Side-chain changes in a minibinder against a Rubrobacteraceae DUF697 protein

The starting design was a 65-residue, two-helix minibinder set against a mostly helical surface of a DUF697 domain-containing protein from Rubrobacteraceae. Its second helix supplied most of the interface, with the first adding scattered contacts alongside. All structures here were computed, and every effect on binding was judged from those models rather than measured.

Target sequence: MLGLRNLYRVFQESRSAARRRATLAVTGDSPEADTLADLLGAQRNADGAEAILTVTRTPGGVEVYLSGEAVEGAETVSLSTVSGEAVSGELAPRISDALEEDYLIPLGRAYPVLRRAICEEIIRHNARQNAVIGALPIPGADMPAITANQGRMVLGVAAAHGEELSMERARELVGVLAAGFGFRALSRQLLKLVPVAGWAAAGVVGYAGTLAMGRAAILYFERGKREPGPEERSEILHRAREEAEAFFARIRRR

Starting binder: SERLERALEIFREQYEEAVRELREVERRYERDGPDNPDYIFEYFLIYLFIIDLIFAYNVEAAALA

Structure prediction before any mutation:
């Protein structure tokens, strides 16, 4: 019982955070700035905007400078063209990576073009936190904290899609998340990381499980709340393994 | 492997407790009705915890084998 009470507190905090509002602006005196603003659904002036994209034409295309209180640091993104594909494939991941954590959900909710990339960043933030928690040397003591972060992540993904859970949806989502794990297969793959990474099995669950769980949640909300198919489940598990391998390789070098 | 066996025992105890709590939340939801969203999220989070415990148990059990 005591471990489970922390989960309830996480729920209350997540509901409060989901109310934050944020606005994206695109500035610059060029047709490319107008096109970018239209593709994003963003306003064209900086008045009241928490995130600002300043577009400058270049010989090879454009440069987009990221700034504002929602942006962690100055960053410039080069695009060869301003198209829907370039925005979703190149710009949105770079914006999402640069955003302050508190602005991920509100910007994902307000700007559908950024939503997938923002949800991926939410997932990575929570997976990194759960890797740290899972590295603690006390078996089983970290599971409530790992679950609490995963719950916050999934509720954040839902909030970025403008969704609230009903009892029926909660049951469906749990079923989707359980099916997305492939527990026995993923467990065997992750065991190969434990001796190399030098950290406890709970840490493996915390990182790779969080990645897989988050991506299953994204698909659930994007696909009209349906379970991923067999090929999608396999891809989710494969990516979780690869990212866990990469992450723990970096920790070892430290 | 004494460390792994203790971990498996902790997970089992946590699983049994979580299953009891899930049933209790279901009873409260049926009794008090769907107007309290806190029961929905409590149900969801306890189920996530059960999923995590099953996954952690399988990882630790495979390490013992």
């Amino acid at each position: 019982m005591l471990g489970l009470r922390n989960l309830y507190r996480v729920f209350q905090e997540s509901r409060s955070a989901a109310r934050r509002r944020a606005t994206l602006a695109v500035t610059g005196d060029s047709p490319e700035a107008d096109t970018l603003a239209d593709l994003l659904g963003a306003q064209r002036n900086a008045d009241g905007a928490e995130a600002i994209l300043t577009v400058t034409r270049t010989p090879g295309g454009v440069e987009v400078y990221l700034s504002g209180e929602a942006v962690e640091g100055a960053e410039t993104v080069s695009l060869s063209t301003v198209s829907g594909e370039a925005v979703s494939g190149e710009l949105a991941p770079r914006i999402s990576d640069a955003l302050e954590e508190d602005y991920l959900i509100p910007l994902g909710r307000a700007y559908p073009v950024l939503r997938r990339a923002i949800c991926e960043e939410i997932i990575r933030h929570n997976a990194r936190q759960n890797a740290v928690i899972g590295a603690l040397p006390i078996p089983g003591a970290d599971m409530p904290a790992i679950t609490a972060n995963q719950g916050r992540m999934v509720l954040g993904v839902a909030a970025a899609h403008g969704e609230e859970l009903s009892m029926e949806r909660a049951r469906e989502l749990v079923g989707v998340l359980a099916a997305g794990f492939g527990f026995r297969a993923l467990s065997r793959q992750l065991l190969k990381l434990v001796p190399v990474a030098g950290w406890a099995a709970a840490g493996v669950v915390g990182y790779a499980g969080t990645l897989a769980m988050g991506r299953a949640a994204i698909l659930y909300f994007e696909r009209g709340k349906r379970e991923p198919g067999p090929e999608e489940r396999s891809e989710i598990l494969h990516r979780a393994r690869e990212e866990a391998e990469a992450f723990f390789a970096r920790i070892r070098r430290r | 492997s004494e460390r792994l066996e203790r971990a498996l025992e902790i997970f089992r105890e946590q699983y049994e407790e979580a299953v009891r709590e899930l049933r209790e939340v279901e009873r409260r939801y049926e009794r008090d009705g769907p107007d309290n969203p806190d029961y929905i999220f409590e149900y969801f989070l306890i189920y996530l915890f059960i999923i995590d415990l099953i996954f952690a148990y399988n990882v630790e059990a495979a390490a013992l084998a």

Along the second helix, binder F41, F44 and L45 lay against a hydrophobic stretch including target L7, F11, V154 and L165. Binder F49 and D52 met target M143 and T147, and farther along, binder F55 rested among target F183, L186, S187 and V205. Each design below was built on the best one so far, the incumbent, and compared with it.

The first design, L45D/Y47F/F49I/F55R, was expected to hurt binding badly. All four positions had touched the target from the second helix, with L45 against target L7 and G151 and F55 in the patch around target F183. Putting charges into those nonpolar surroundings was a likely cause, but the binder could not be placed reliably, and no single change could be blamed.

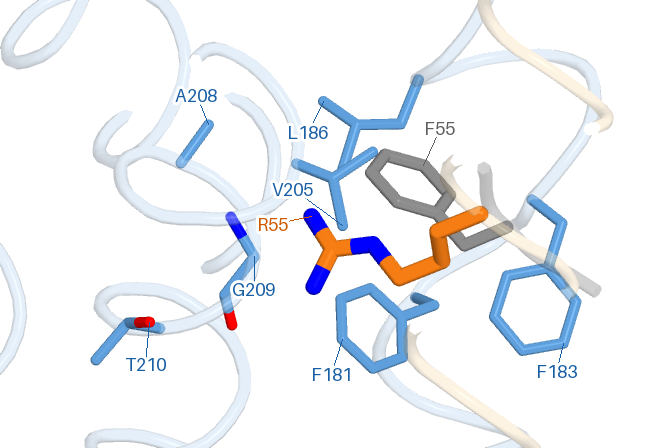
F55R overlaid on the earlier design's pose near target F181, F183, L186 and V205, with the old side chain gray, the new one orange and target residues blue. Throughout, dashed lines are the polar contacts of just the one model drawn; the text counts only contacts that most of the models share.

F41I/Y47F/D52P/F55V was also expected to hurt a great deal. D52 had hydrogen bonded to target T147, and F41 and F55 had covered separate hydrophobic patches. No dependable pose emerged. Proline tends to break a helix, and valine reaches less far than phenylalanine, so there were several plausible causes.

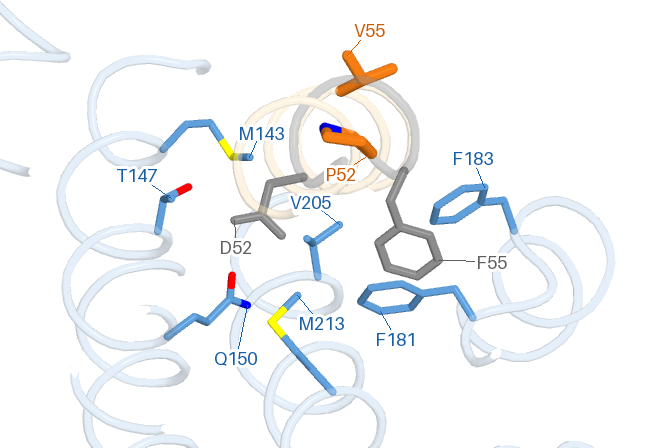
F55V and D52P laid onto the earlier pose, beside target M143, T147, F183 and V205.

With Y43M/F49M, the expected effect was to hurt binding. Y43 had leaned on target M167 and hydrogen bonded to target R171, while F49 had covered target M143, P144 and T147. Flexible methionines may have been poor substitutes for one or both rings, though the new placement was too uncertain to show it.

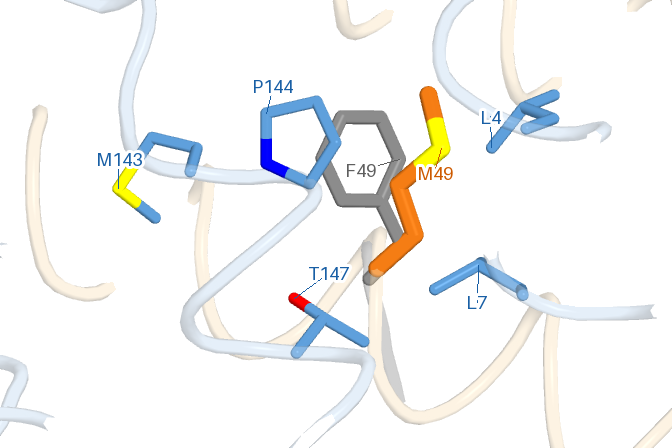
F49M superimposed on the earlier pose, with target L4, M143, P144 and T147.

Next came A18F/I51E, which was expected to hurt. A18, on the first helix, had no consistent target contact, whereas I51 had nestled against target A178, F181 and F183. A carboxylate in that greasy spot was the more obvious suspect, but the model gave no trustworthy complex to check.

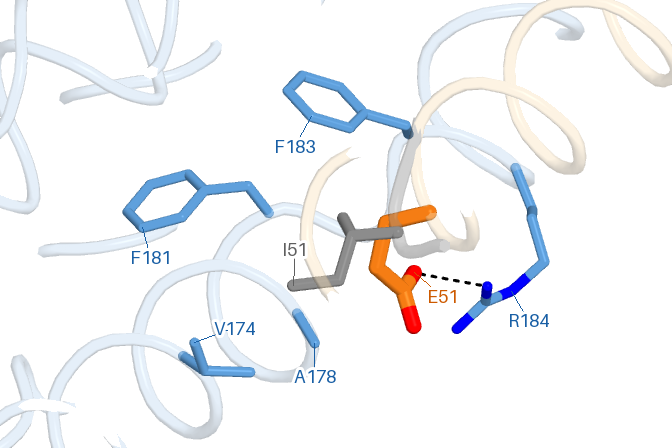
I51E with target A178, F181 and F183.

D52Y, made alone, was expected to hurt, leaving the starting design as the incumbent. The aspartate had sat against target M143 while hydrogen bonding to target T147. The tyrosine version had no reliable placement, and I would infer that this site suited a short polar group better than a bulky ring.

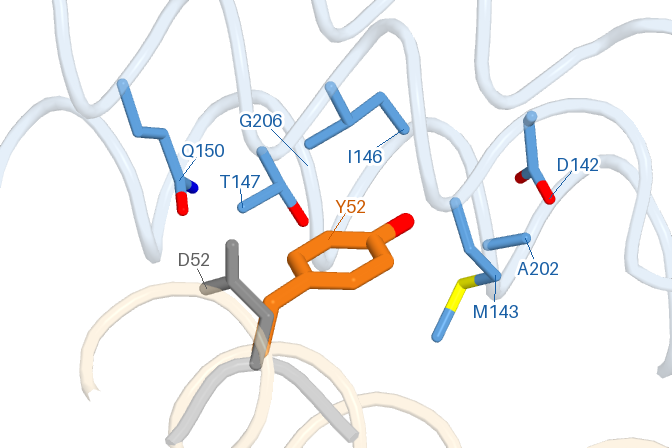
D52Y among target M143, I146, T147 and Q150.

D38E/F41A was expected to help, and it became the incumbent. Near the start of the second helix, D38 had touched target F11 and formed a salt bridge with target R15, while F41 had reached target F11, L155 and L165. Afterward E38 lay against target Y8, and A41 against target Y8 and F11. Giving up a salt bridge and a large ring did not obviously explain a gain, although the smaller residue may have let the helix settle differently.

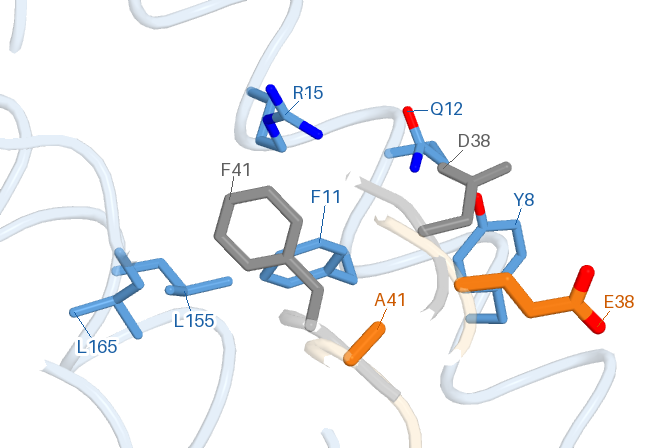
F41A and D38E near target Y8, F11, R15, L155 and L165.

The pair E17W/E38M was expected to hurt. Binder position 17 traded a hydrogen bond to the backbone of target M1 for packing against target M1 and L2, and M38 touched target F11 as well as Y8. Binder Q14 also lost its hydrogen bond to the backbone of target G140. The added nonpolar contact perhaps failed to repay those polar losses.

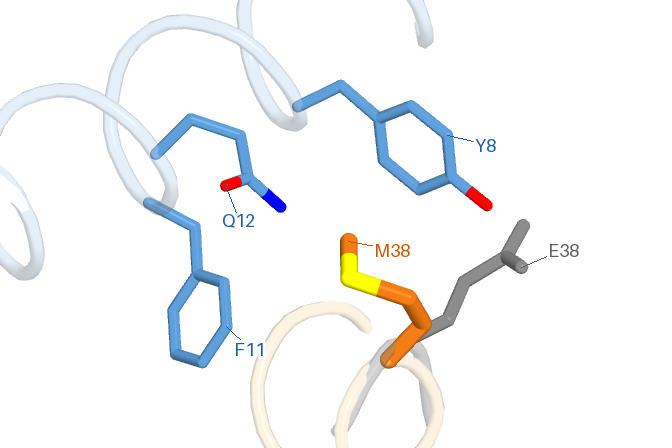
E38M beside target Y8, F11 and Q12.

L45F/I46L was expected to help and was carried forward. In the incumbent, L45 had touched only target L7, but phenylalanine extended to target V10, A148, G151 and L155 too. Position 46 merely went from grazing target L4 to grazing target L2. Fuller packing at 45 was the likelier explanation, though the changes were not separated.

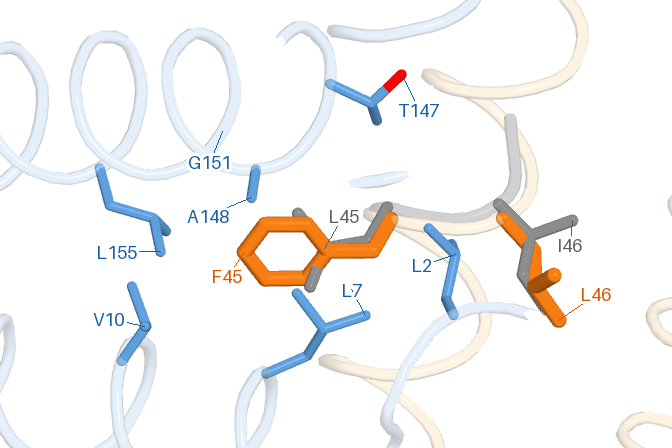
L45F and I46L with target L2, L7, V10, A148, G151 and L155.

On the first helix, F11L was expected to make little difference and was not kept. Binder F11 had rested on target G140, which leucine only brushed, suggesting that this loop contact contributed little.

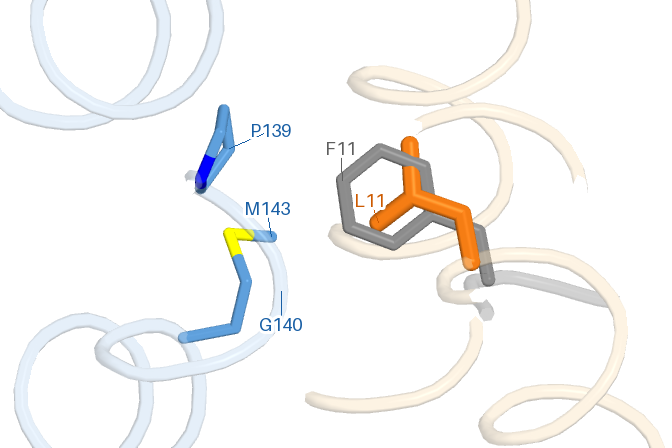
Binder F11L next to target P139, G140 and M143.

E21Q likewise came out as neutral in the prediction, so the incumbent stayed. Glutamine sat more fully against target M1 than glutamate had, but neither that contact nor the charge seemed to matter much.

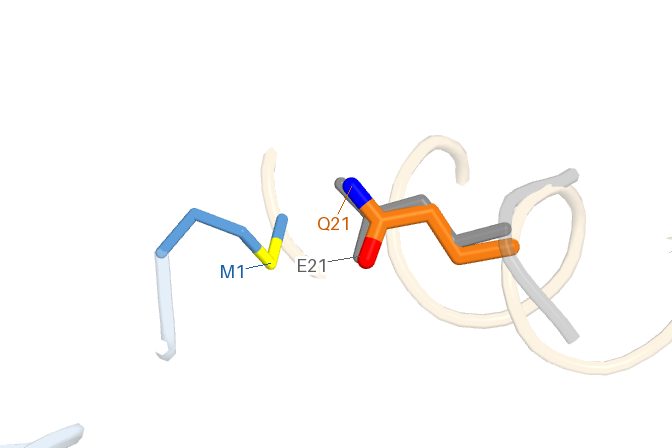
E21Q alongside target M1.

A56Y was expected to help, giving a new incumbent. Alanine, late in the second helix, had reached only target M143. Tyrosine kept that contact and added target L136, P137 and V205, while binder F55 picked up target G209. The ring apparently filled vacant space, enough to outweigh the loss of binder Q14's hydrogen bond to target G140.

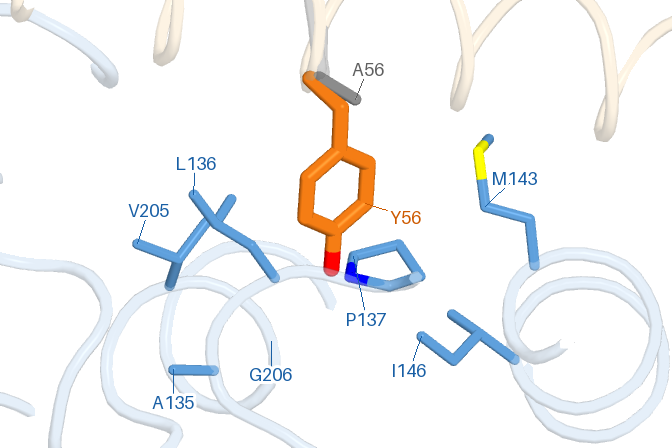
A56Y among target L136, P137, M143 and V205.

Taken together, Y29I/F45M/Y47S/E60F were expected to help, and all four were carried forward. E60 had touched target L136, whereas F60 lay among target V194, W199, A202 and V205, and binder R3 and A7 also came against target W199. M45 retained target L7 and G151 and added T147, but let go of target V10, A148 and L155. I29 and S47 kept their predecessors' contacts with target M167 and V174, respectively. The new hydrophobic cluster around F60 was an appealing explanation, but no design isolated it.

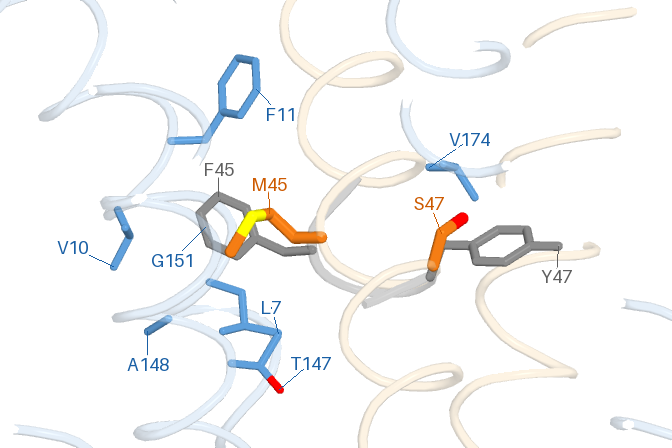
F45M and Y47S with target L7, V10, T147, G151 and V174.

F11L/F49L was expected to hurt. Binder L11 still touched target G140 and M143, as the phenylalanine had. L49 held on to target M143 and T147 but exchanged target L4 and P144 for L2, and binder D52 lost a hydrogen bond that it had by then formed with target Q150. Since F11L alone had been neutral in an earlier incumbent, losing the ring at 49 was the more probable cause.

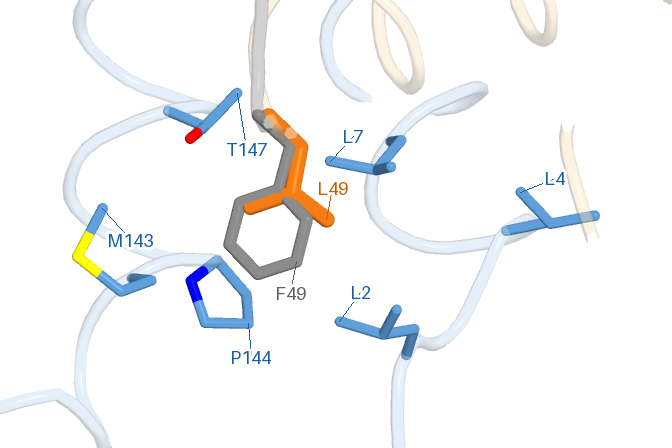
F49L near target L2, L4, M143, P144 and T147.

L53V was expected neither to help nor to hurt appreciably, and leucine stayed. The shorter valine only skimmed target M143, while binder Q14 gained a contact with that methionine, possibly compensating.

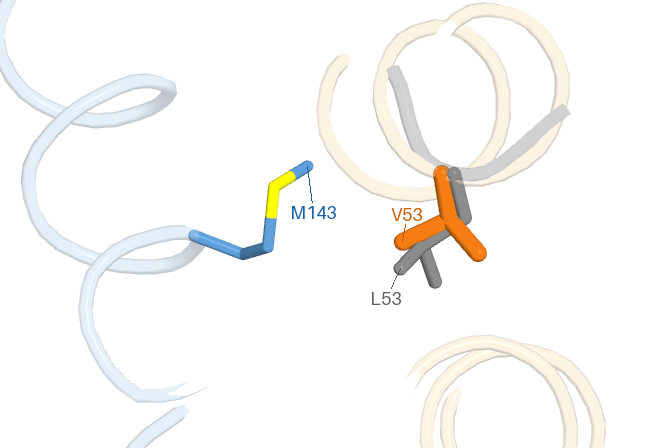
L53V beside target M143.

The combination E16Y/E42N/L48M/D52T was expected to hurt. Position 16 remained without a regular target contact, and N42 just grazed target Y8. M48 added target Q150 to leucine's contact with target M213. T52 kept target M143 and the hydrogen bond to target Q150 but lacked the one to target T147. That loss may have mattered, although the other changes could have shared the cost.

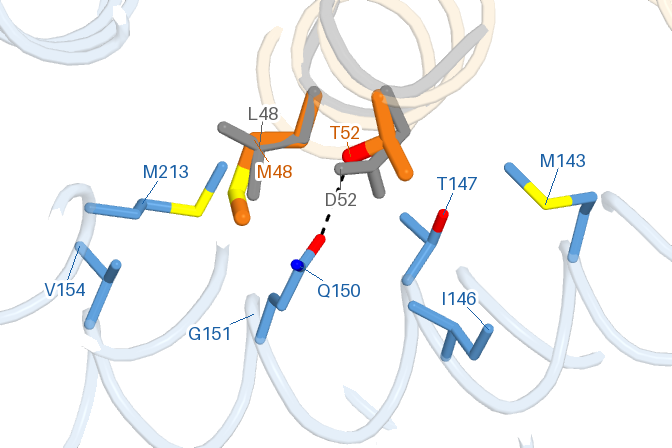
D52T and L48M with target M143, T147, Q150 and M213.

By itself, Y56W was expected to hurt. In this incumbent, the tyrosine lay against target M143 and V205 and hydrogen bonded to the backbone of target G206. Tryptophan preserved the packing and extended it to target A202 and G206, but that hydrogen bond disappeared, as did the one from binder D52 to target Q150. The site seemed to reward tyrosine's shape and hydroxyl over sheer size.

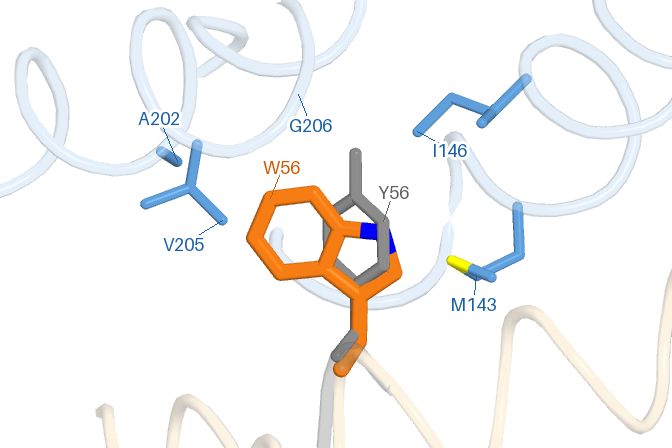
Y56W among target M143, A202, V205 and G206.

R12E/L48Y was expected to hurt severely. Binder position 12 had no persistent target contact before or after. Where L48 had touched only target M213, tyrosine also reached target Q150, G151 and L177 and hydrogen bonded to Q150. Meanwhile the bonds from binder D52 to target Q150 and from binder Y56 to target G206 were lost. The larger ring may have disturbed that polar arrangement, though an effect of the charge reversal could not be excluded.

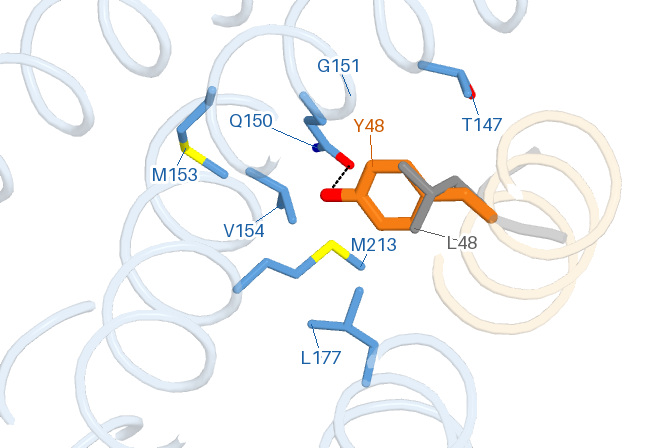
L48Y near target Q150, G151, L177 and M213.

The best design overall was the one produced by Y29I/F45M/Y47S/E60F. Relative to the start it carried Y29I/D38E/F41A/L45M/I46L/Y47S/A56Y/E60F, a set expected to help binding greatly, and its interface was modelled with confidence.

Final binder: SERLERALEIFREQYEEAVRELREVERRIERDGPDNPEYIAEYFMLSLFIIDLIFYYNVFAAALA

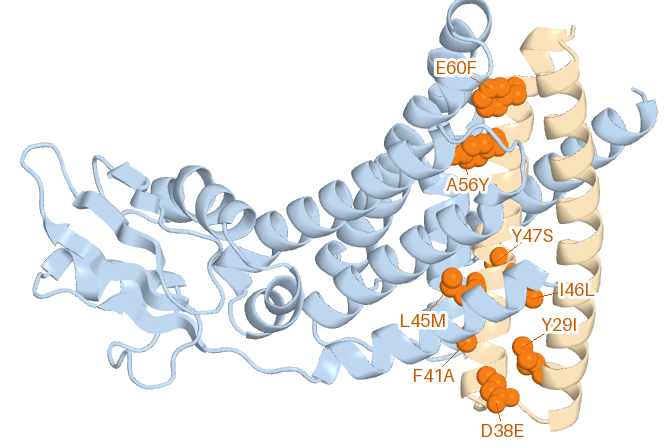
The whole final complex, with the target pale blue, the binder pale orange and side chains that differ from the start as orange spheres.

For this target, the predictions favored a long hydrophobic face on the binder's second helix. In the best design, binder F44 covered the patch around target V154 and L165, M45 met target L7 and G151, and I51 and F55 lay against target F181 and F183. Binder V59 and F60 extended that face toward target L190, V194 and W199. Phenylalanine was preferred at 49, over target M143 and P144, and leucine at 48, against target M213, although their replacements were only tried alongside other changes. Within that face, the models favored specific polar groups: a short aspartate at 52 bonding to target T147 and Q150, and a tyrosine at 56 filling space while bonding to the backbone of target G206.

Small residues were acceptable at binder positions 41 and 47, and conservative changes at 11, 21 and 53 mattered little. The predictions went against designs with charges at 45, 51 or 55, with proline, tyrosine or threonine at 52, with tyrosine at 48, or with tryptophan at 56. They favored added bulk where there seemed to be room for it, provided the hydrogen bonds at 52 and 56 survived.